# Variants of a nanobody against 14 kDa phosphohistidine phosphatase

The starting design is a nanobody that sits against 14 kDa phosphohistidine phosphatase using all three of its binding loops (CDRs) and part of its framework. All structures and binding effects described here are inferred by computation, not observed in experiments.

Starting design: QLQLVESGGGLVQPGGSLRLSCEASGFTVSKNSNGWYRQAPGKQRELVAFITRRGRTNYADSVKGRFTISRDNAKNTVYLQMNSLRPEDTAIYYCATIIPLADGSLPNIAYWGKGTPVTVSS

Target: MCTQTRAAALMANIPLADIDPSGVFKYVLIRVHSREEGDESEVDIVRGYGWAEYHADIYDKVSEELEKGGHLDCECIGGGRIKHDAQAKKIHVYGYSMGFGRANHAVATEKLQARYPDYEVTWANEGY

Predicted complex (target, then binder):
Amino acid sequence: MCTQTRAAALMANIPLADIDPSGVFKYVLIRVHSREEGDESEVDIVRGYGWAEYHADIYDKVSEELEKGGHLDCECIGGGRIKHDAQAKKIHVYGYSMGFGRANHAVATEKLQARYPDYEVTWANEGY
Amino acid sequence: QLQLVESGGGLVQPGGSLRLSCEASGFTVSKNSNGWYRQAPGKQRELVAFITRRGRTNYADSVKGRFTISRDNAKNTVYLQMNSLRPEDTAIYYCATIIPLADGSLPNIAYWGKGTPVTVSS
Repeated sequence: MCTQTRAAALMANIPLADIDPSGVFKYVLIRVHSREEGDESEVDIVRGYGWAEYHADIYDKVSEELEKGGHLDCECIGGGRIKHDAQAKKIHVYGYSMGFGRANHAVATEKLQARYPDYEVTWANEGY
Repeated sequence: QLQLVESGGGLVQPGGSLRLSCEASGFTVSKNSNGWYRQAPGKQRELVAFITRRGRTNYADSVKGRFTISRDNAKNTVYLQMNSLRPEDTAIYYCATIIPLADGSLPNIAYWGKGTPVTVSS
């Protein structure tokens, strides 16, 4: 039997996708991994918010919250933009971050589709 | 008028070091995000190092542990310290400043310098 670490237990409670309810806004893909020795647990999460002037603003806020207990460590693995059209039930993932590069939009789309199962979720690498 | 001027490039042997400078005029470096990018012949421009306005840094995997981005607010200058240089680091290095627009739904504006060449060769 594997012993579950504190980090792995914490990760199980992190929403895989959390984005603003509508609009066009920046997003980042964040890799969360255990800080504990011998624990290879990790998860990628999507975060996107219209209040952010930079992709780093999102990453800074989210990573600070997740890293507080000393069990988790975060890495920004890219960014882009999300168009969330709640009326049409459509989400489009595109673009890139100047400071973090382009996220793997296919991964972000998988997590968004799971969160919004009745939506049309699409992605493209073009755009800013 | 906004301007970025890179300096400090040159020819260096493998294992050597260089310090690149990027002096800004027309804006304050500490109030913006800044980065160093490079472009080798026949390749696309790629991120090397990035510093946010709050001081968080990010590096390409290929340079982690060897390069350090920093800034001197009194001189309005961004630096790239490059250690343990390899032939693969040969490129034109560009400084960039990313300025946010008030409307967060619009793309941020990037201003680029003219570049400073770095050649790592024995």

Numbering runs sequentially along each chain, without an antibody scheme. The binder's Ser33, Arg53, Ile98 and Pro100 gather around target Tyr54, while its Tyr37, Ile98 and Trp112 meet target Met98. CDR2 arginines pair with the target's acidic Glu53, Asp57 and Asp60, and CDR3 reaches target Arg81 and Tyr128.

## Mutant 1

Binder Asn58, in CDR2, hydrogen-bonds to the backbone of target Gly99 and rests against Phe100. What happens on changing asparagine 58 to threonine?

Prediction: Computed binding goes down from the starting level. The mutant cannot be placed reliably on the target; threonine may be too short to reach that backbone.

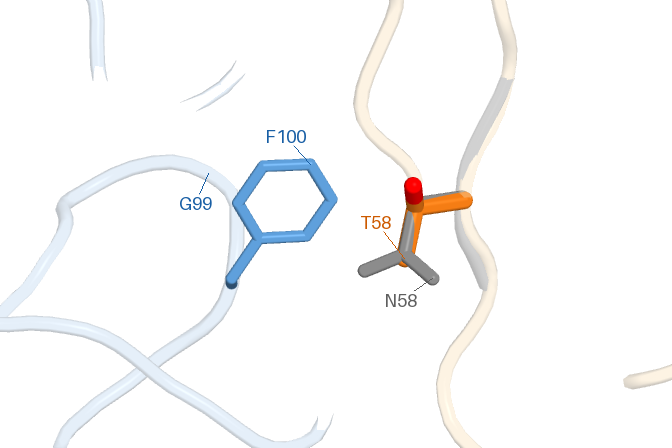
Asparagine 58 to threonine, overlaid on the earlier pose, with the old side chain gray, the new one orange and target Gly99 and Phe100 blue. Throughout, dashed lines are the polar contacts of just the one model drawn; only those that persist from model to model count as bonds in the text.

## Mutant 2

In CDR2, binder Phe50 lies against target Gly99. How does changing phenylalanine 50 to glutamine fare?

Prediction: The mutant ranks lower, and its position is uncertain. A flat ring probably covers the exposed glycine backbone better than a flexible, polar chain does.

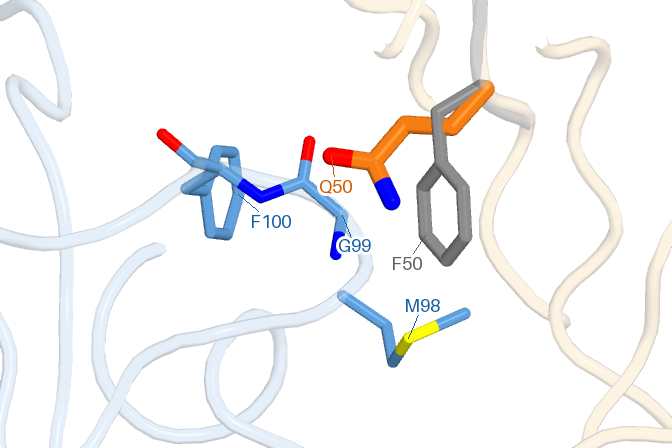
Phenylalanine 50 to glutamine, overlaid on the earlier pose beside target Met98, Gly99 and Phe100.

## Mutant 3

What about changing binder asparagine 58 to tyrosine, where the amide meets target Gly99 and Phe100?

Prediction: Predicted affinity is lower, with no dependable binding geometry. Since threonine also falls short, asparagine's particular reach and hydrogen bonding seem to suit this target loop.

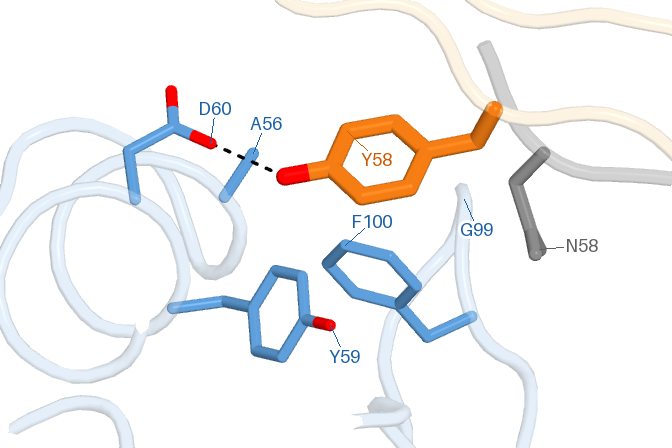
Asparagine 58 to tyrosine, near target Tyr59, Gly99 and Phe100.

## Mutant 4

Binder Arg56, in CDR2, touches target Tyr59 and forms a salt bridge with Asp60. What follows from changing arginine 56 to tyrosine?

Prediction: The mutation is expected to reduce affinity. Its new contacts are unresolved, but a neutral ring cannot keep the salt bridge and may fit the loop poorly.

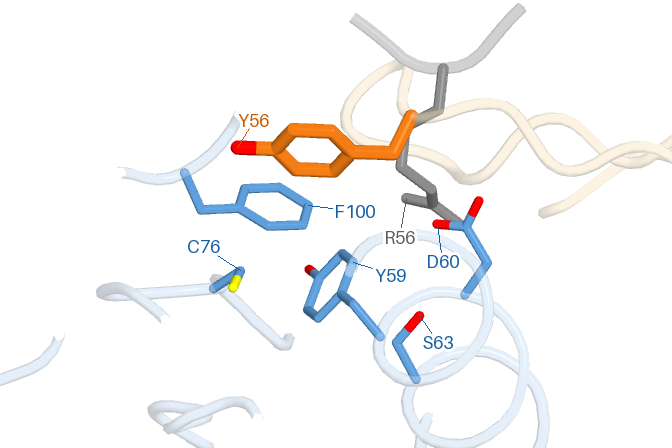
Arginine 56 to tyrosine, near target Tyr59, Asp60 and Phe100.

## Mutant 5

How does a small replacement, binder arginine 56 to serine, fare at the same contact with target Tyr59 and Asp60?

Prediction: This mutant is expected to be a weaker binder. No clear arrangement emerges; serine presumably gives up arginine's contacts without compensation.

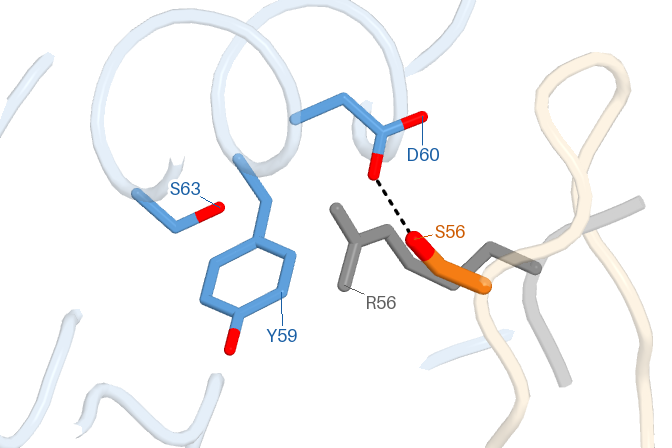
Arginine 56 to serine, facing target Tyr59, Asp60 and Ser63.

## Mutant 6

What does changing binder phenylalanine 50 to threonine do, where the ring covers target Gly99?

Prediction: Computed binding goes down, and the complex is poorly defined. Together with the glutamine result, this suggests that the site prefers a broad nonpolar surface.

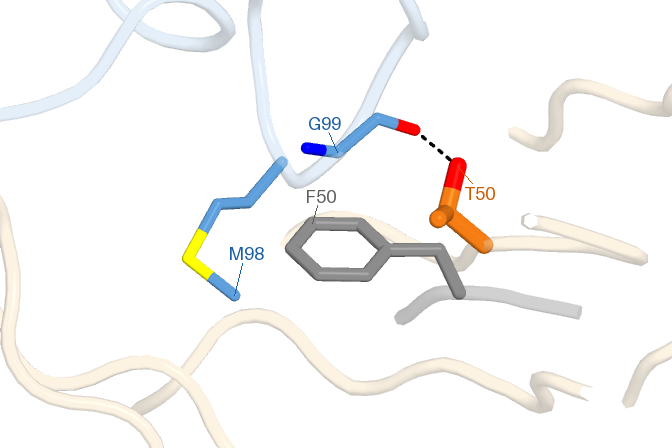
Phenylalanine 50 to threonine, beside target Met98 and Gly99.

## Mutant 7

Binder Arg56 contacts target Tyr59 and Asp60, while the backbone of CDR3's Ser105 hydrogen-bonds to target Arg81. What comes of combining arginine 56 to serine with serine 105 to asparagine?

Prediction: The pair ranks lower and yields no trustworthy placement. Asparagine evidently does not rescue serine at position 56, though its own effect is unknown.

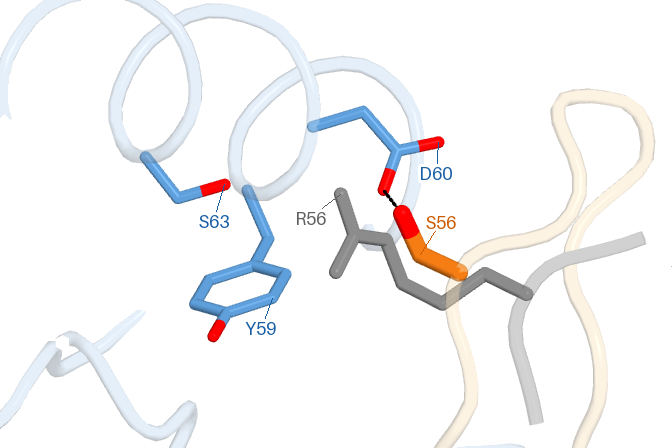
Arginine 56 to serine in the double mutant, with target Tyr59, Asp60 and Ser63.

## Mutant 8

Binder Asn32, in CDR1, only grazes target Tyr54, and binder Arg56 engages target Tyr59 and Asp60. What happens with asparagine 32 to phenylalanine plus arginine 56 to glycine?

Prediction: Predicted affinity is much higher, making this the best design so far, and both mutations carry forward. Phe32 still only grazes target Tyr54 and Gly56 makes no lasting contact, but binder Phe50 now also reaches target Met98.

These contacts hardly explain so large a gain. Glycine may let CDR2 bend in a way that serine and tyrosine cannot, or Phe32 may steady CDR1; neither mutation can be credited alone.

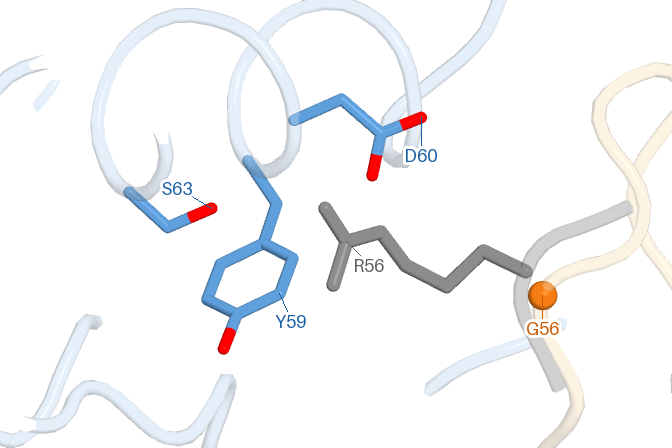
Arginine 56 to glycine, opposite target Tyr59, Asp60 and Ser63.

## Mutant 9

In the best design so far, CDR2's Arg54 forms a salt bridge with target Asp60, in place of its starting partner Asp57. How does arginine 54 to tyrosine compare?

Prediction: Computed binding goes down sharply, leaving no convincing bound arrangement. The target's acidic helix probably favors a positive charge here.

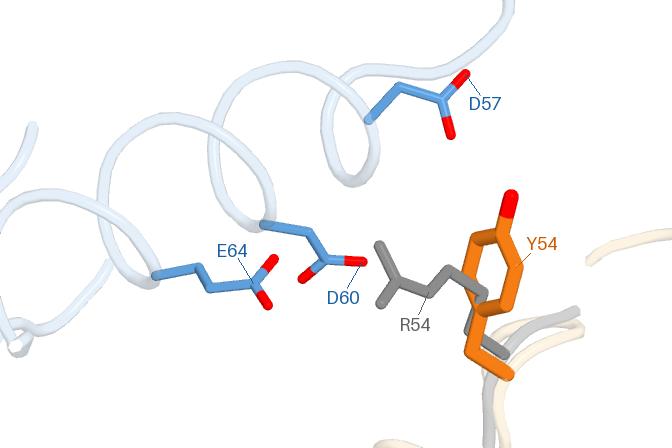
Arginine 54 to tyrosine, overlaid on the earlier pose near target Asp57, Asp60 and Glu64.

## Mutant 10

Binder Ser33, in CDR1, touches target Tyr54 and hydrogen-bonds to it through the binder's backbone. What is the effect of serine 33 to phenylalanine?

Prediction: The mutant ranks far lower and cannot be positioned with confidence. A rigid, bulky ring may crowd the target tyrosine.

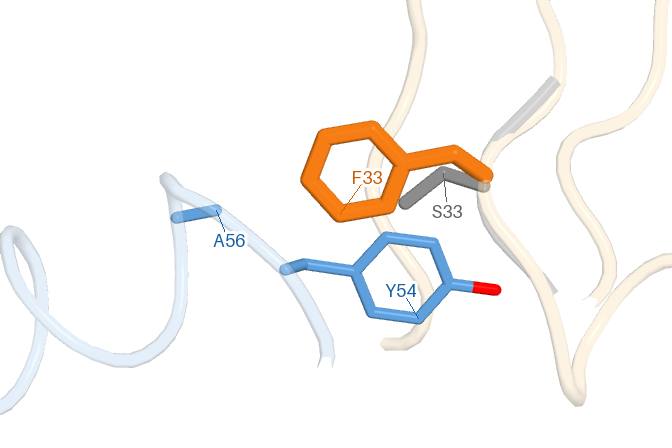
Serine 33 to phenylalanine, overlaid on the earlier pose beside target Tyr54 and Ala56.

## Mutant 11

In CDR3, binder Ile98 touches target Tyr54 and Met98, and its backbone hydrogen-bonds to that tyrosine. Binder Asn108 hydrogen-bonds to target Lys26 and the Glu53 backbone. What follows from isoleucine 98 to tyrosine with asparagine 108 to serine?

Prediction: The pair is expected to reduce affinity greatly. The new interface is uncertain: tyrosine may be too large, serine too short, or both.

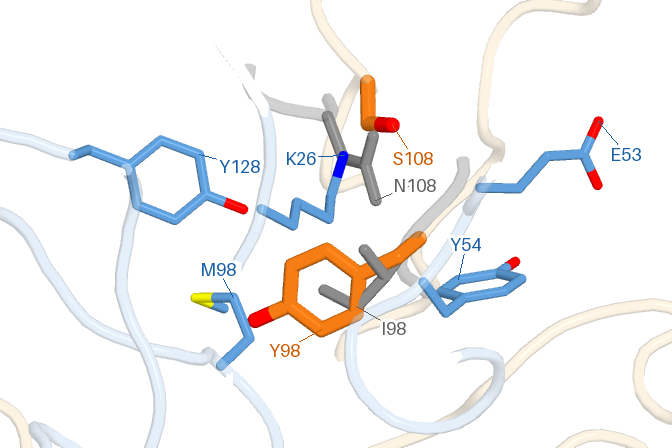
Isoleucine 98 to tyrosine and asparagine 108 to serine, overlaid on the earlier pose among target Lys26, Glu53, Tyr54, Met98 and Tyr128.

## Mutant 12

What does changing binder isoleucine 98 to leucine do, in that same spot against target Tyr54 and Met98?

Prediction: Computed binding goes up, and leucine joins the best design so far. It keeps the backbone hydrogen bond to target Tyr54, but its packing is now confined to target Met98, which binder Ala110 also reaches. Moving the side chain's branch outward may let these nonpolar groups settle together.

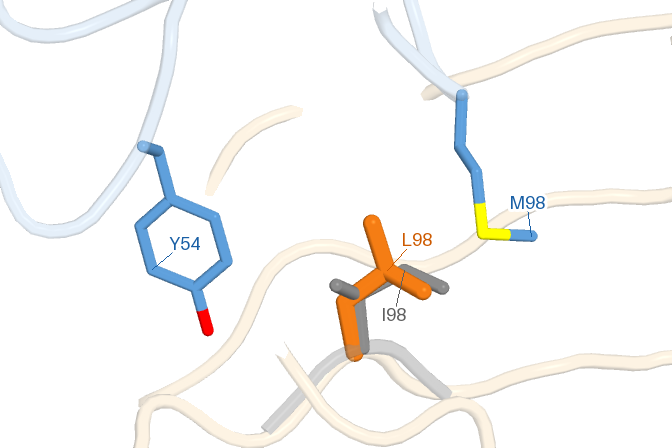
Isoleucine 98 to leucine, beside target Tyr54 and Met98.

## Mutant 13

Binder Ser33 still meets target Tyr54 through packing and a backbone hydrogen bond. How does serine 33 to glutamate fare?

Prediction: The mutation is expected to enhance affinity and is carried forward. Glu33 lies against the tyrosine without that hydrogen bond, while the backbone of binder Asn108 gains one to target Tyr128. Glutamate's flexible chain may fit where phenylalanine's ring does not; no salt bridge appears to explain the gain.

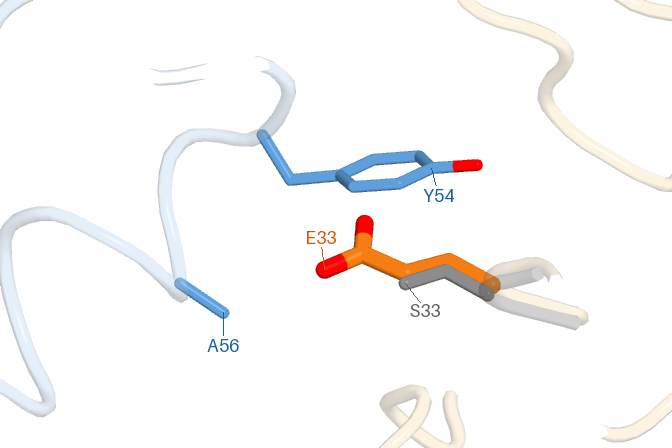
Serine 33 to glutamate, near target Tyr54 and Ala56.

## Mutant 14

Binder Arg53, in CDR2, forms salt bridges with target Glu53 and Asp57 and leans on Tyr54. What happens on changing arginine 53 to glycine?

Prediction: Predicted affinity is far lower. Glycine holds no persistent target contact, and binder Asn108 loses its bond to target Tyr128. Removing both charge pairing and packing likely costs the loop an anchor.

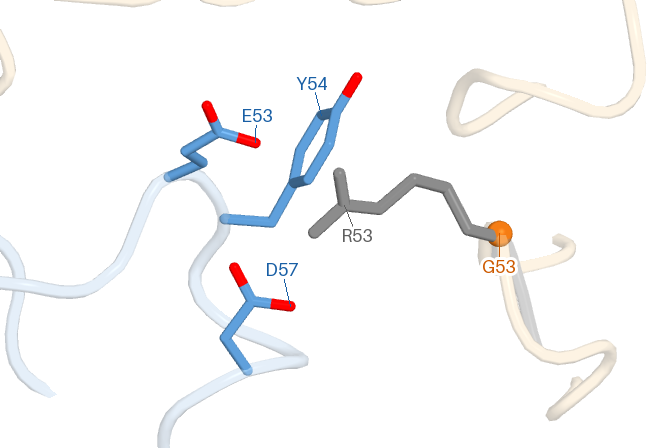
Arginine 53 to glycine, facing target Glu53, Tyr54 and Asp57.

## Mutant 15

Binder Leu98 touches target Met98, and the backbones of binder Leu98 and Ser105 hydrogen-bond to target Tyr54 and Arg81, respectively. What comes of leucine 98 to histidine with serine 105 to tyrosine?

Prediction: This mutant is expected to be a much weaker binder. Both positions keep their contacts, and Tyr105 adds one with target Val24. Elsewhere, binder Tyr37 loses its packing against target Met98, and binder Asn58 and Asn108 lose hydrogen bonds to target Gly99 and Lys26. Either mutation might be shifting the wider interface.

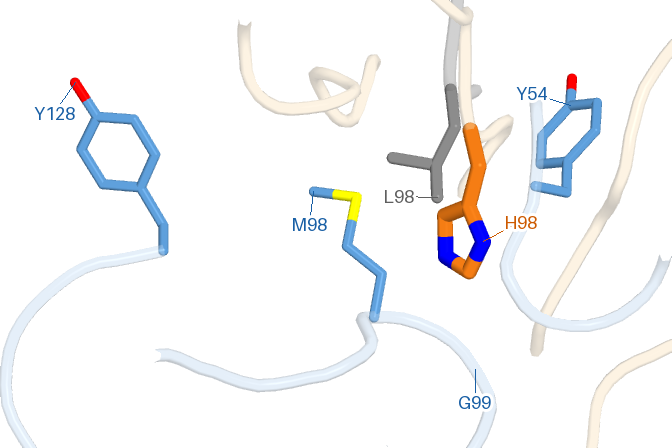
Leucine 98 to histidine, among target Tyr54, Met98, Gly99 and Tyr128.

## Mutant 16

Binder Asn108 hydrogen-bonds to target Lys26 and the Glu53 backbone, and through its own backbone to target Tyr128. What is the effect of asparagine 108 to tyrosine?

Prediction: Computed binding goes down steeply. Tyrosine touches target Lys26, Tyr54, Met98 and Tyr128, keeps the Tyr128 bond and adds one to the Met98 backbone. The backbone of binder Gly104 also bonds to target Lys26. Asparagine's side-chain hydrogen bonds are gone, however, and they seem to matter more than the added contacts.

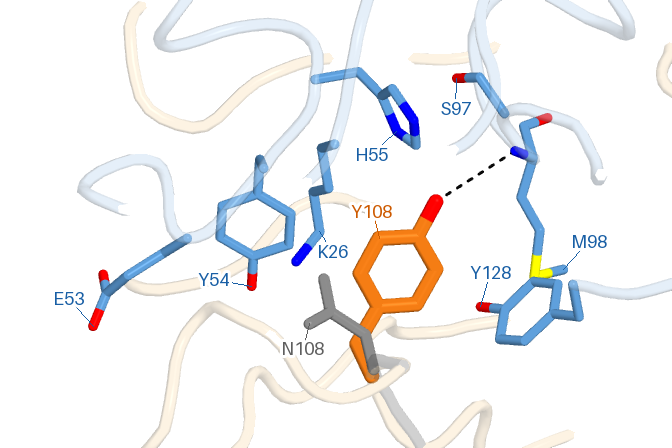
Asparagine 108 to tyrosine, among target Lys26, Glu53, Tyr54, Met98 and Tyr128.

## What the target wants from a binder

Mutant 13 is the best design overall, with far higher predicted affinity than the start. It carries asparagine 32 to phenylalanine, serine 33 to glutamate, arginine 56 to glycine and isoleucine 98 to leucine.

Final design: QLQLVESGGGLVQPGGSLRLSCEASGFTVSKFENGWYRQAPGKQRELVAFITRRGGTNYADSVKGRFTISRDNAKNTVYLQMNSLRPEDTAIYYCATLIPLADGSLPNIAYWGKGTPVTVSS

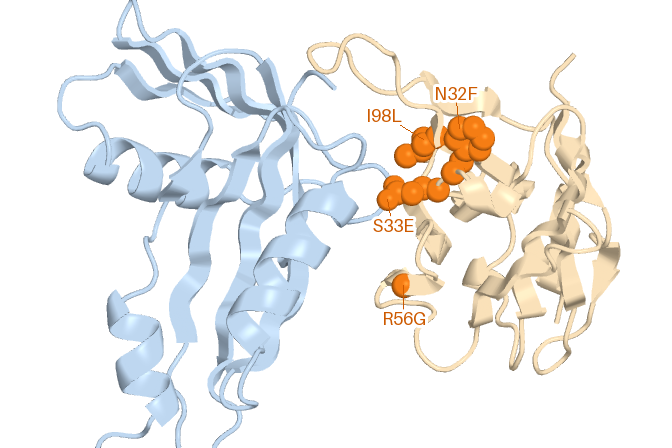
The final complex, with the target pale blue, the binder pale orange and side chains that differ from the start as orange spheres.

The predictions favor close packing around target Tyr54 and Met98. Binder Glu33, Arg53 and Pro100 meet the tyrosine, while binder Tyr37, Phe50, Leu98, Ala110 and Trp112 give the methionine nonpolar surroundings. They also favor arginines at binder positions 53 and 54, facing target Glu53, Asp57, Asp60 and Glu64, and compact asparagines at 58 and 108 that hydrogen-bond to the target's backbone. Binder Phe32 and Gly56 are supported only as a pair.

The predictions argue against removing the arginines at binder positions 53 and 54, making 50 polar, and placing serine or tyrosine at 56. They also disfavor bulky rings at 33, 58 and 108, and possibly at 98, where rings appear only alongside other mutations.